# Shaping a minibinder against a MoaD/ThiS family protein

The target, a MoaD/ThiS family protein: MSNVSVKVLLFATFRKKYGSKELTIECDGTLKGLIESASRILGGEFYSDVYNSERGMVRDDLIFTVNGRNIKDLKGDIELKDGDVVAIFPPLAGGINSSKLIEV

The starting design, an 81-residue minibinder: DEDEEIEFPVEGENFKIIEYVYEGEILDVVIRPIGDNIVEADAYDEESGIAVRLTFKIKELDEETIRKILRKILEEIKKLQ

Predicted complex (target, then binder):
């Protein structure tokens, strides 16, 4: 068994909900495997928060990056390696939107 | 300078994730360009649980501008408390 060790960073409501800003996760090097392994530590709600099982892919309404690259911008199969850093920023749906344009 | 910390855990081509700490307040922010010198910021204030989406007109997204954006976000969130 050839697992990789990946650091996972959680932001905003995920940090609050799961009580951790970062985790080190051993996984098989796939995105699904990473999320499954993290879910065993964080609880089953994490899986549905991050992964769309019907489409077989990471949810497209959140920001999911590998080493600073959004997975939406990566081509081909994504393979995680030892020391990779994954960052997950959830959708902030239901937040307060301002229509005013603030000049700075 | 005065209990201000700005960290950039992720800097992507079309977005930045920022952790901002100012006088004990913690914001998690995503800033992304949406066109014509306009950036959109999604922010979450950990203490209050308030989330906002704000839109800013900028000349350039430099460090000084990012500081102004972050301070303004915190100011707007405090108005909602």
């Amino acid at each position: 068994m050839s697992n990789v060790s990946v650091k996972v960073l959680l932001f905003a409501t995920f940090r609050k909900k799961y009580g951790s800003k970062e985790l080190t996760i051993e996984c098989d090097g796939t995105l699904k495997g990473l999320i499954e392994s993290a879910s065993r530590i964080l609880g089953g709600e994490f899986y549905s928060d991050v992964y769309n099982s019907e489409r077989g892919m990471v949810r497209d309404d959140l920001i999911f990056t590998v080493n600073g690259r959004n997975i939406k911008d990566l081509k081909g199969d994504i393979e995680l390696k030892d020391g990779d850093v994954v960052a997950i920023f959830p959708p902030l749906a239901g937040g307060i939107n301002s229509s005013k344009l603030i000049e700075v | 300078d005065e209990d201000e910390e700005i960290e950039f855990p992720v800097e992507g081509e079309n977005f930045k994730i920022i952790e901002y700490v100012y006088e004990g307040e913690i914001l998690d922010v995503v800033i992304r360009p949406i066109g014509d010198n306009i950036v959109e910021a999604d922010a979450y204030d950990e203490e209050s649980g308030i989330a906002v989406r704000l839109t800013f007109k900028i000349k350039e997204l430099d460090e000084e501008t990012i500081r102004k954006i972050l301070r303004k976000i915190l100011e707007e969130i405090k108005k909602l408390q």

The site has two main parts. On the target's folded body, Phe11, Ile63 and Phe89 offer a hydrophobic surface to the binder's sheet, beside a helix carrying Thr13, Arg15 and Lys16. The target's C-terminal tail, from Ile96 to Val104, runs along the binder's sixth strand, held by backbone hydrogen bonds.

All structures and effects here come from computer prediction, not measurement. Substituted residues are always the binder's, and each trial is compared with the baseline, the best design so far.

## Trial 1: Position 55

Changing threonine 55 to leucine is expected to reduce affinity. On the sixth strand, leucine keeps threonine's contact with target Leu101 and backbone bond to Ile102, and adds Ser99. However, the binder shifts, and its Pro9, Phe15 and Ile17 lose target Phe11, Thr65 and Phe89, respectively. New contacts elsewhere apparently do not compensate, so the starting design remains the baseline.

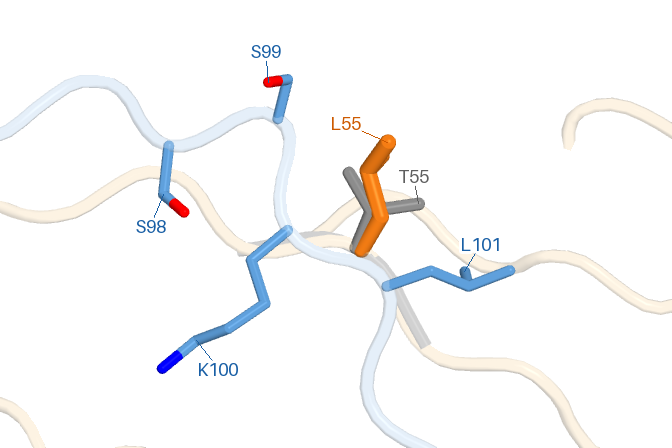
Threonine 55 to leucine near target Ser99 and Leu101, with the old binder overlaid on the new pose (old side chain gray, new orange, target residues blue). Only one of the repeated predictions is pictured each time, with dashes for its possible hydrogen bonds; the text counts only contacts that most of the models share.

## Trial 2: Position 9

Substituting proline 9 to alanine should leave predicted affinity about the same. Both residues touch target Phe11 from a binder loop, suggesting that this contact does not need the proline ring. The baseline keeps proline.

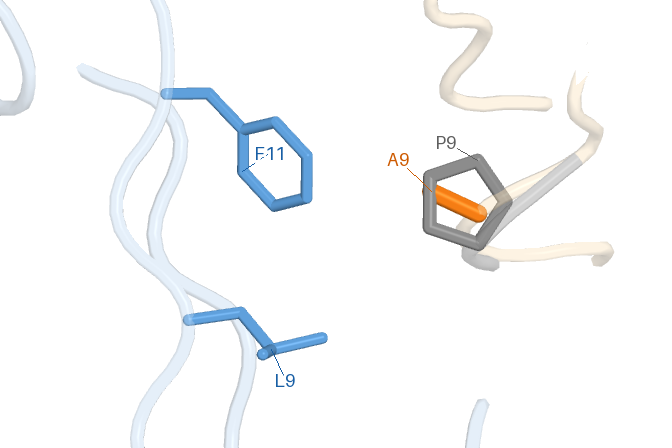
Proline 9 to alanine, with target Leu9 and Phe11.

## Trial 3: Position 55

With threonine 55 to phenylalanine, affinity is expected to fall. The ring lies against target Ser99 and Leu101, and the backbone gains a bond to Lys100. Yet the binder shifts and loses the same contacts as with leucine. Added bulk here may disturb its fit against the folded body, and the substitution is dropped.

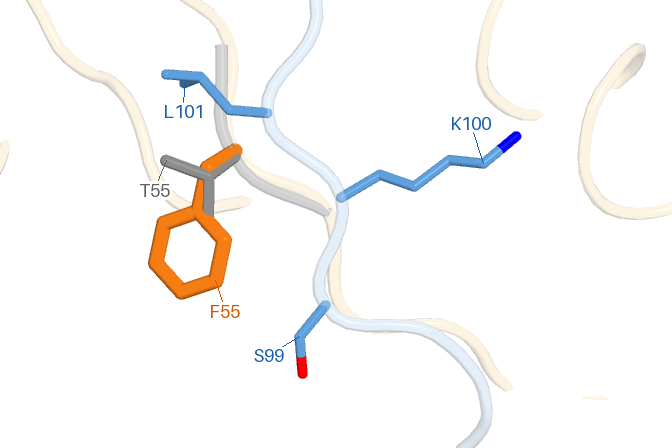
Threonine 55 to phenylalanine near target Ser99, Lys100 and Leu101, with the old binder overlaid on the new pose.

## Trial 4: Position 46

The substitution of glutamate 46 to leucine is expected to enhance affinity greatly. Glutamate in this loop forms a salt bridge with target Arg15. Leucine instead rests against that arginine, while its backbone hydrogen-bonds to target Lys16.

Arginine has a nonpolar stretch below its charged tip, and covering it may be worth more than an exposed salt bridge. The binder's Glu19 and Asp28 also already pair with Arg15, perhaps making a third acid redundant. Leu46 enters the baseline.

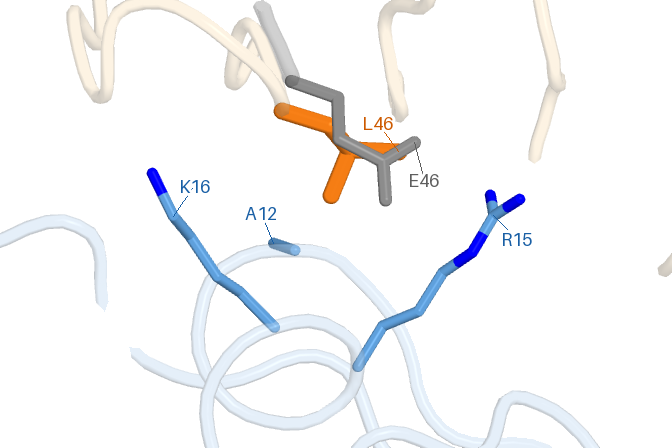
Glutamate 46 to leucine, with target Ala12, Arg15 and Lys16.

## Trial 5: Position 57

Little change in affinity is expected from lysine 57 to arginine. At the end of the sixth strand, both touch target Leu101 and Glu103 and make backbone bonds to Ile102 and Val104. Arginine adds a salt bridge to Glu103, but competition from water may leave it little value. Lysine stays.

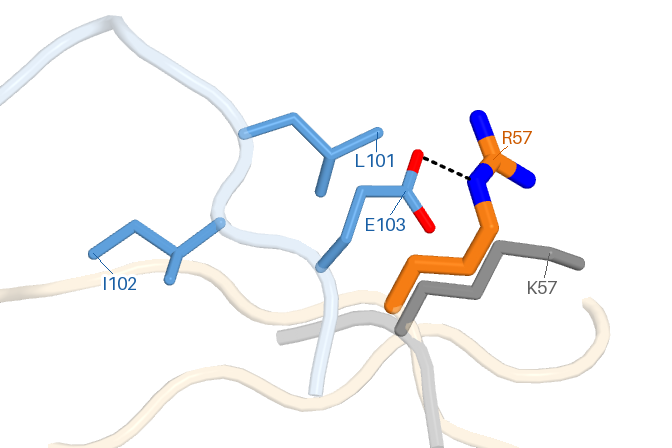
Lysine 57 to arginine, with target Leu101, Ile102 and Glu103.

## Trial 6: Positions 15, 44 and 68

Together, phenylalanine 15 to methionine, tyrosine 44 to valine and lysine 68 to asparagine are expected to reduce affinity sharply. On the fifth strand, Tyr44 spans target Ala12, Thr13, Lys16 and Leu92, whereas the shorter valine reaches only Ala12. Met15 merely grazes target Ile63 and Thr65, and Asn68 loosens the helix's contact with Val104. All three lose packing, so none can be singled out, and none is kept.

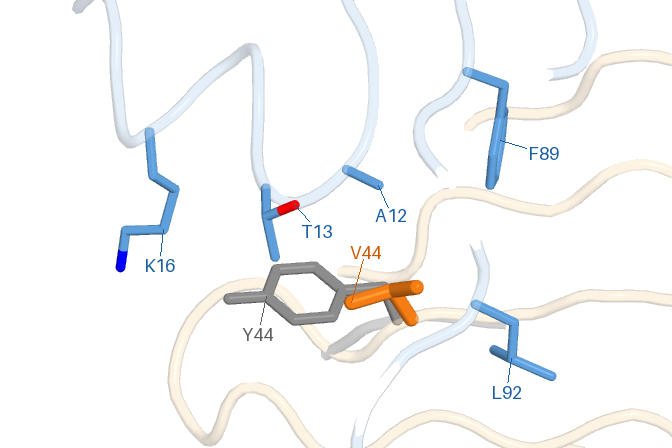
Tyrosine 44 to valine, with target Ala12, Thr13, Lys16, Phe89 and Leu92.

## Trial 7: Positions 14, 21 and 55

Combining asparagine 14 to aspartate, valine 21 to isoleucine and threonine 55 to proline is expected to enhance affinity. Pro55 preserves the contact with target Leu101 and the backbone bond to Ile102, and adds Ser98. Elsewhere, binder Val10, Ile38 and Leu46 gain packing on target Phe11, Leu101 and Lys16, respectively, although Phe15 loses Ile63.

Position 21 has no lasting target contact before or after, and Asp14 sits near the like charge of target Asp73. Compact, rigid proline is thus a plausible contributor, but it is not tested alone. All three join the baseline.

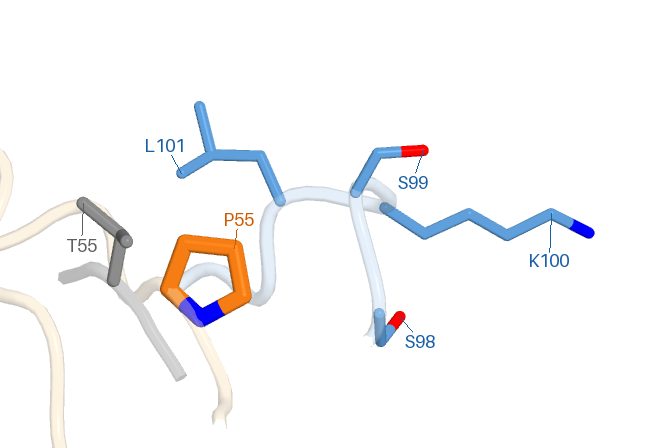
Threonine 55 to proline, with target Ser98, Ser99, Lys100 and Leu101.

## Trial 8: Positions 30, 38 and 56

Predicted affinity holds roughly steady with valine 30 to leucine, isoleucine 38 to methionine and phenylalanine 56 to tryptophan. Each strand position keeps its target partners: Ile63 and Phe89 for Leu30, Leu101 for Met38, and Ile102 and Val104 for Trp56. Binder Lys68 and Lys72 lose touch with the tail. These hydrophobic replacements seem tolerated as a group, but are not adopted.

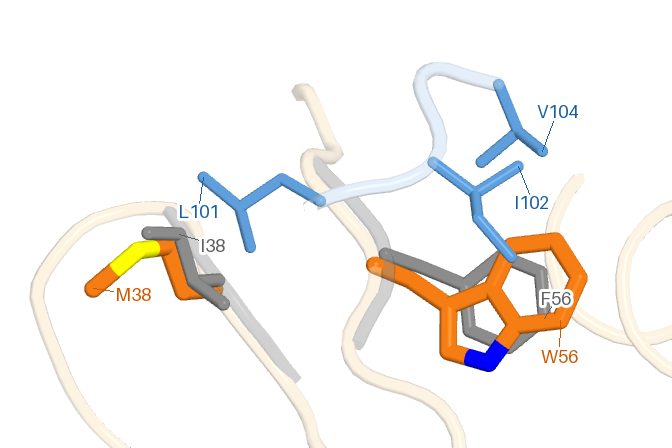
Phenylalanine 56 to tryptophan and isoleucine 38 to methionine, with target Leu101, Ile102 and Val104.

## Trial 9: Positions 15, 29 and 42

A large reduction in affinity is expected from phenylalanine 15 to tyrosine, valine 29 to lysine and aspartate 42 to leucine. In the baseline, Phe15 lies against target Thr65, while Val29 and Asp42 only brush Phe89, with Asp42 also near Leu92. The variant has no reliably predicted binding position, so contacts cannot explain the loss. It is set aside.

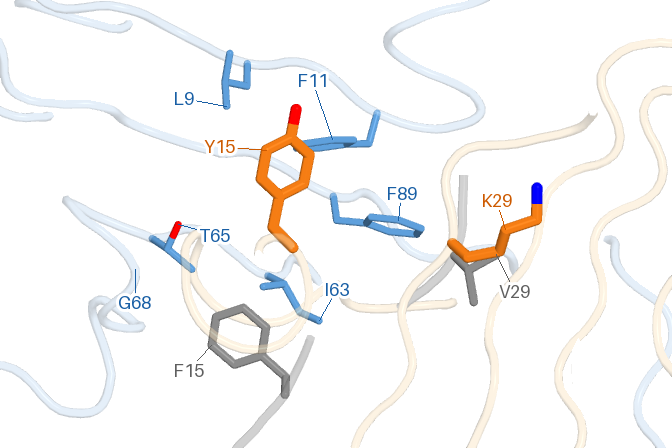
Phenylalanine 15 to tyrosine and valine 29 to lysine, overlaid on the earlier design's pose near target Phe11, Ile63, Thr65 and Phe89.

## Trial 10: Positions 10, 56 and 58

Valine 10 to isoleucine, phenylalanine 56 to methionine and isoleucine 58 to tryptophan are jointly expected to reduce affinity. On the second strand, position 10 trades target Phe11 for the smaller Ala87. Met56 still meets target Ile102 and Val104, though without a ring, and Trp58 gives up a faint contact with Val104. Poorer hydrophobic packing at either part of the site could be responsible. The baseline stands.

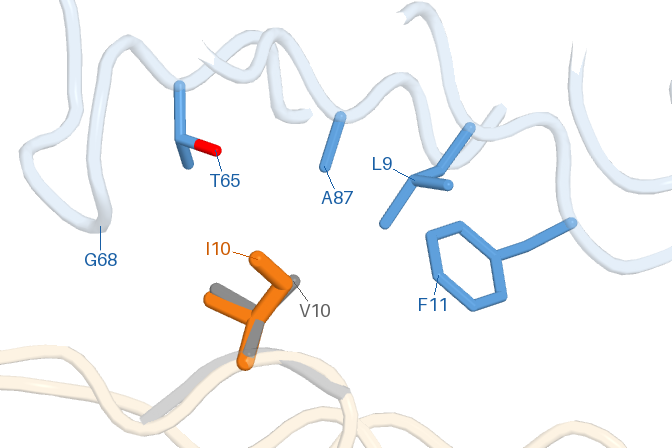
Valine 10 to isoleucine, with target Leu9, Phe11, Thr65 and Ala87.

## Trial 11: Positions 10, 11 and 51

Affinity is expected to decline with valine 10 to glutamine, glutamate 11 to arginine and alanine 51 to glutamate. Gln10 leaves target Phe11 for Gly68, Ala87 and a hydrogen bond to the Val85 backbone. Position 11 remains peripheral. Glu51 bonds to the target backbone at Ala93 and Gly94, and its own backbone switches partner from Ile96 to Gly95. The new polar contacts may not repay the lost packing, which includes binder Leu46 on target Lys16. None is retained.

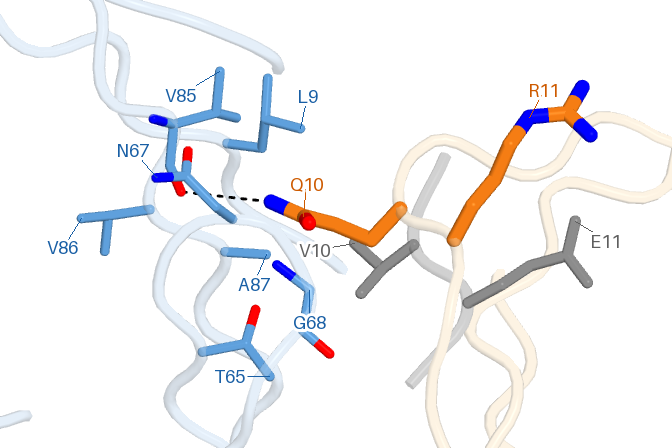
Valine 10 to glutamine and glutamate 11 to arginine, with target Asn67, Gly68, Val85 and Ala87.

## Trial 12: Position 12

On its own, glycine 12 to lysine is expected to reduce affinity substantially. Glycine, in the second strand, lightly touches target Gly68, whereas lysine ends up skimming Gly83 and Val85. The neighbors rearrange, with binder Val10 losing target Phe11 and Phe15 moving from Thr65 to Asn67 and Val85. There may be no room for a long side chain, or the backbone may need glycine's flexibility. Gly12 stays.

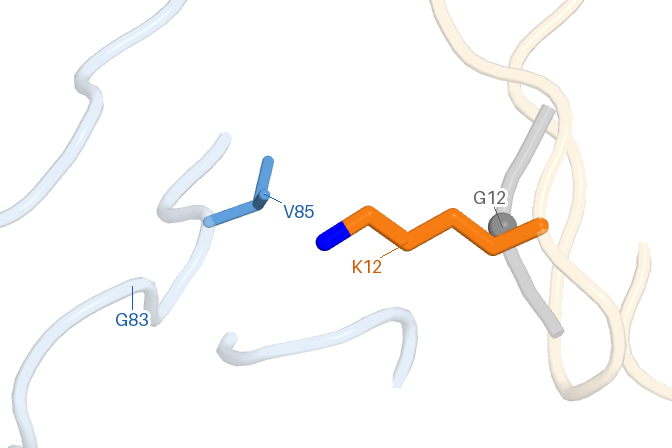
Glycine 12 to lysine near target Gly83 and Val85, with the old binder overlaid on the new pose.

## Trial 13: Positions 9, 55 and 56

The set of proline 9 to valine, proline 55 to isoleucine and phenylalanine 56 to tyrosine is expected to reduce affinity. Val9 and Tyr56 keep their predecessors' partners, but Ile55 loses target Ser98. Binder Val10, Leu46 and Leu54 also lose packing on target Phe11, Lys16 and Ile102, respectively. This fits the earlier results with bulky residues at 55, though the other substitutions may contribute. The baseline is unchanged.

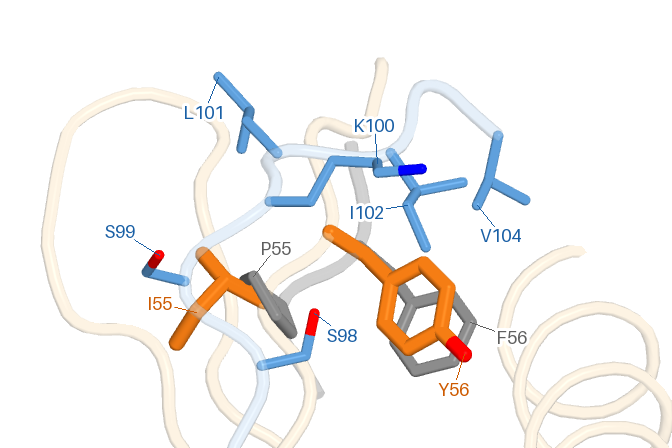
Proline 55 to isoleucine and phenylalanine 56 to tyrosine, with target Ser98, Leu101, Ile102 and Val104.

## Trial 14: Position 17

Shortening isoleucine 17 to valine is expected to reduce affinity steeply. From the third strand, isoleucine bridges target Phe11 and Phe89. Valine, one carbon smaller, reaches only Phe11, and binder Leu46 also loses its packing on target Lys16. The extra carbon probably fills space beside the two rings that valine leaves empty. Isoleucine is kept.

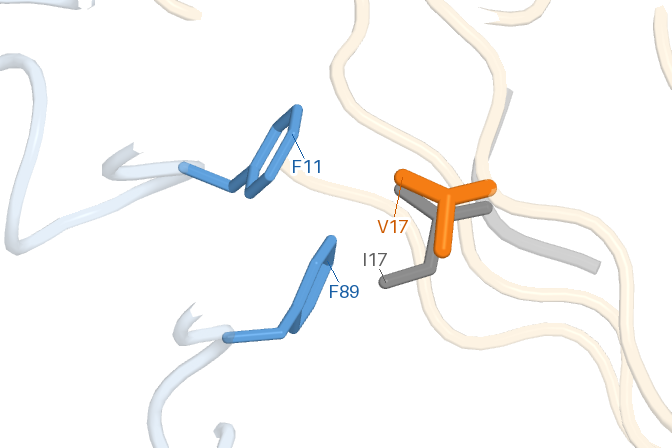
Isoleucine 17 to valine, with target Phe11 and Phe89.

## Trial 15: Positions 13, 30 and 57

Glutamate 13 to histidine, valine 30 to isoleucine and lysine 57 to leucine leave expected affinity essentially unchanged. His13 turns a glancing loop contact into hydrogen bonds with target Gly68 and Arg69, while Ile30 still covers Ile63 and Phe89. Leu57 preserves lysine's packing and backbone bonds, suggesting that these matter more than charge there. The baseline carries on without them.

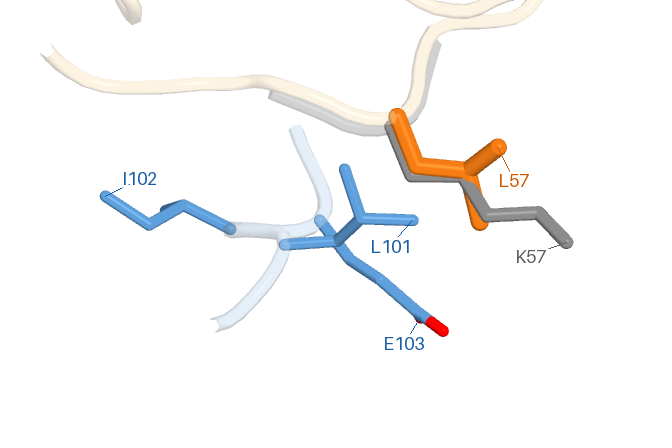
Lysine 57 to leucine, with target Leu101, Ile102 and Glu103.

## Trial 16: Positions 44, 47 and 56

With tyrosine 44 to serine, glutamate 47 to methionine and phenylalanine 56 to arginine, a large drop in affinity is expected. Ser44 hardly reaches target Ala12 and Thr13, Met47 only grazes Ala93, and Arg56 loses the hydrophobic Ile102 and Val104. The binder shifts, pulling its Leu46 away from target Arg15 and Lys16. Removing an aromatic ring from each part of the site is a likely cause, though their shares are unknown. The set is discarded.

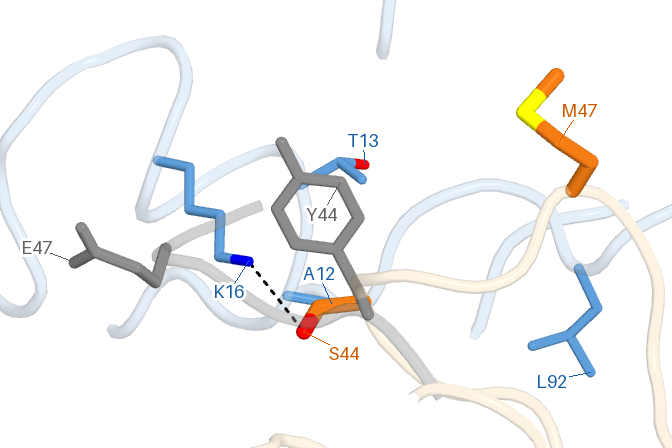
Tyrosine 44 to serine and glutamate 47 to methionine, with target Ala12, Thr13, Lys16 and Leu92.

## What this target wants from a binder

The best design, from trial 7, is: DEDEEIEFPVEGEDFKIIEYIYEGEILDVVIRPIGDNIVEADAYDLESGIAVRLPFKIKELDEETIRKILRKILEEIKKLQ

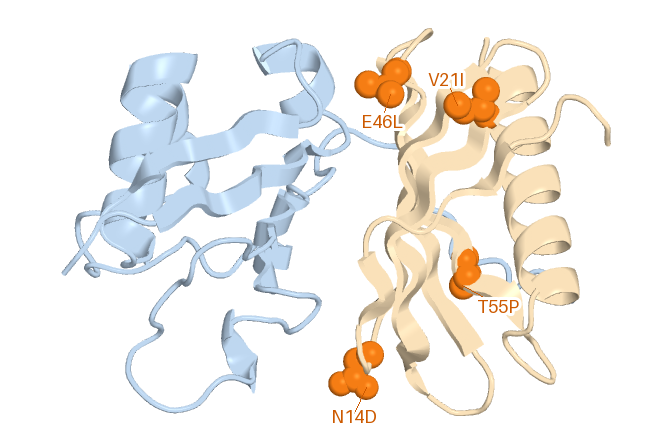
The final complex, with the target pale blue, the binder pale orange and side chains that differ from the start as orange spheres.

This design carries Asp14, Ile21, Leu46 and Pro55. Its interface is confidently modelled, and its predicted affinity is far higher than the starting design's.

On the folded body, the predictions favor closely fitted hydrophobic side chains. The clearest evidence supports binder Leu46 against target Arg15 and Lys16, Ile17 across Phe11 and Phe89, and glycine at 12. Grouped substitutions also suggest keeping binder Val10, Phe15 and the broad ring of Tyr44, with an aliphatic residue at 30. Binder Glu19 and Asp28 supply salt bridges to target Arg15, though neither is varied.

Along the tail, the predictions favor intact backbone pairing with the sixth strand, a compact residue such as proline at 55, and phenylalanine or perhaps tryptophan at 56, against target Ile102 and Val104. Position 57 appears permissive.

They disfavor bulk at 12 or 55, shorter side chains at 17 or probably 44, and probably charge at 56. Extra salt bridges and hydrogen bonds do not by themselves ensure higher predicted affinity, so preserve the hydrophobic fit at both parts of the site first.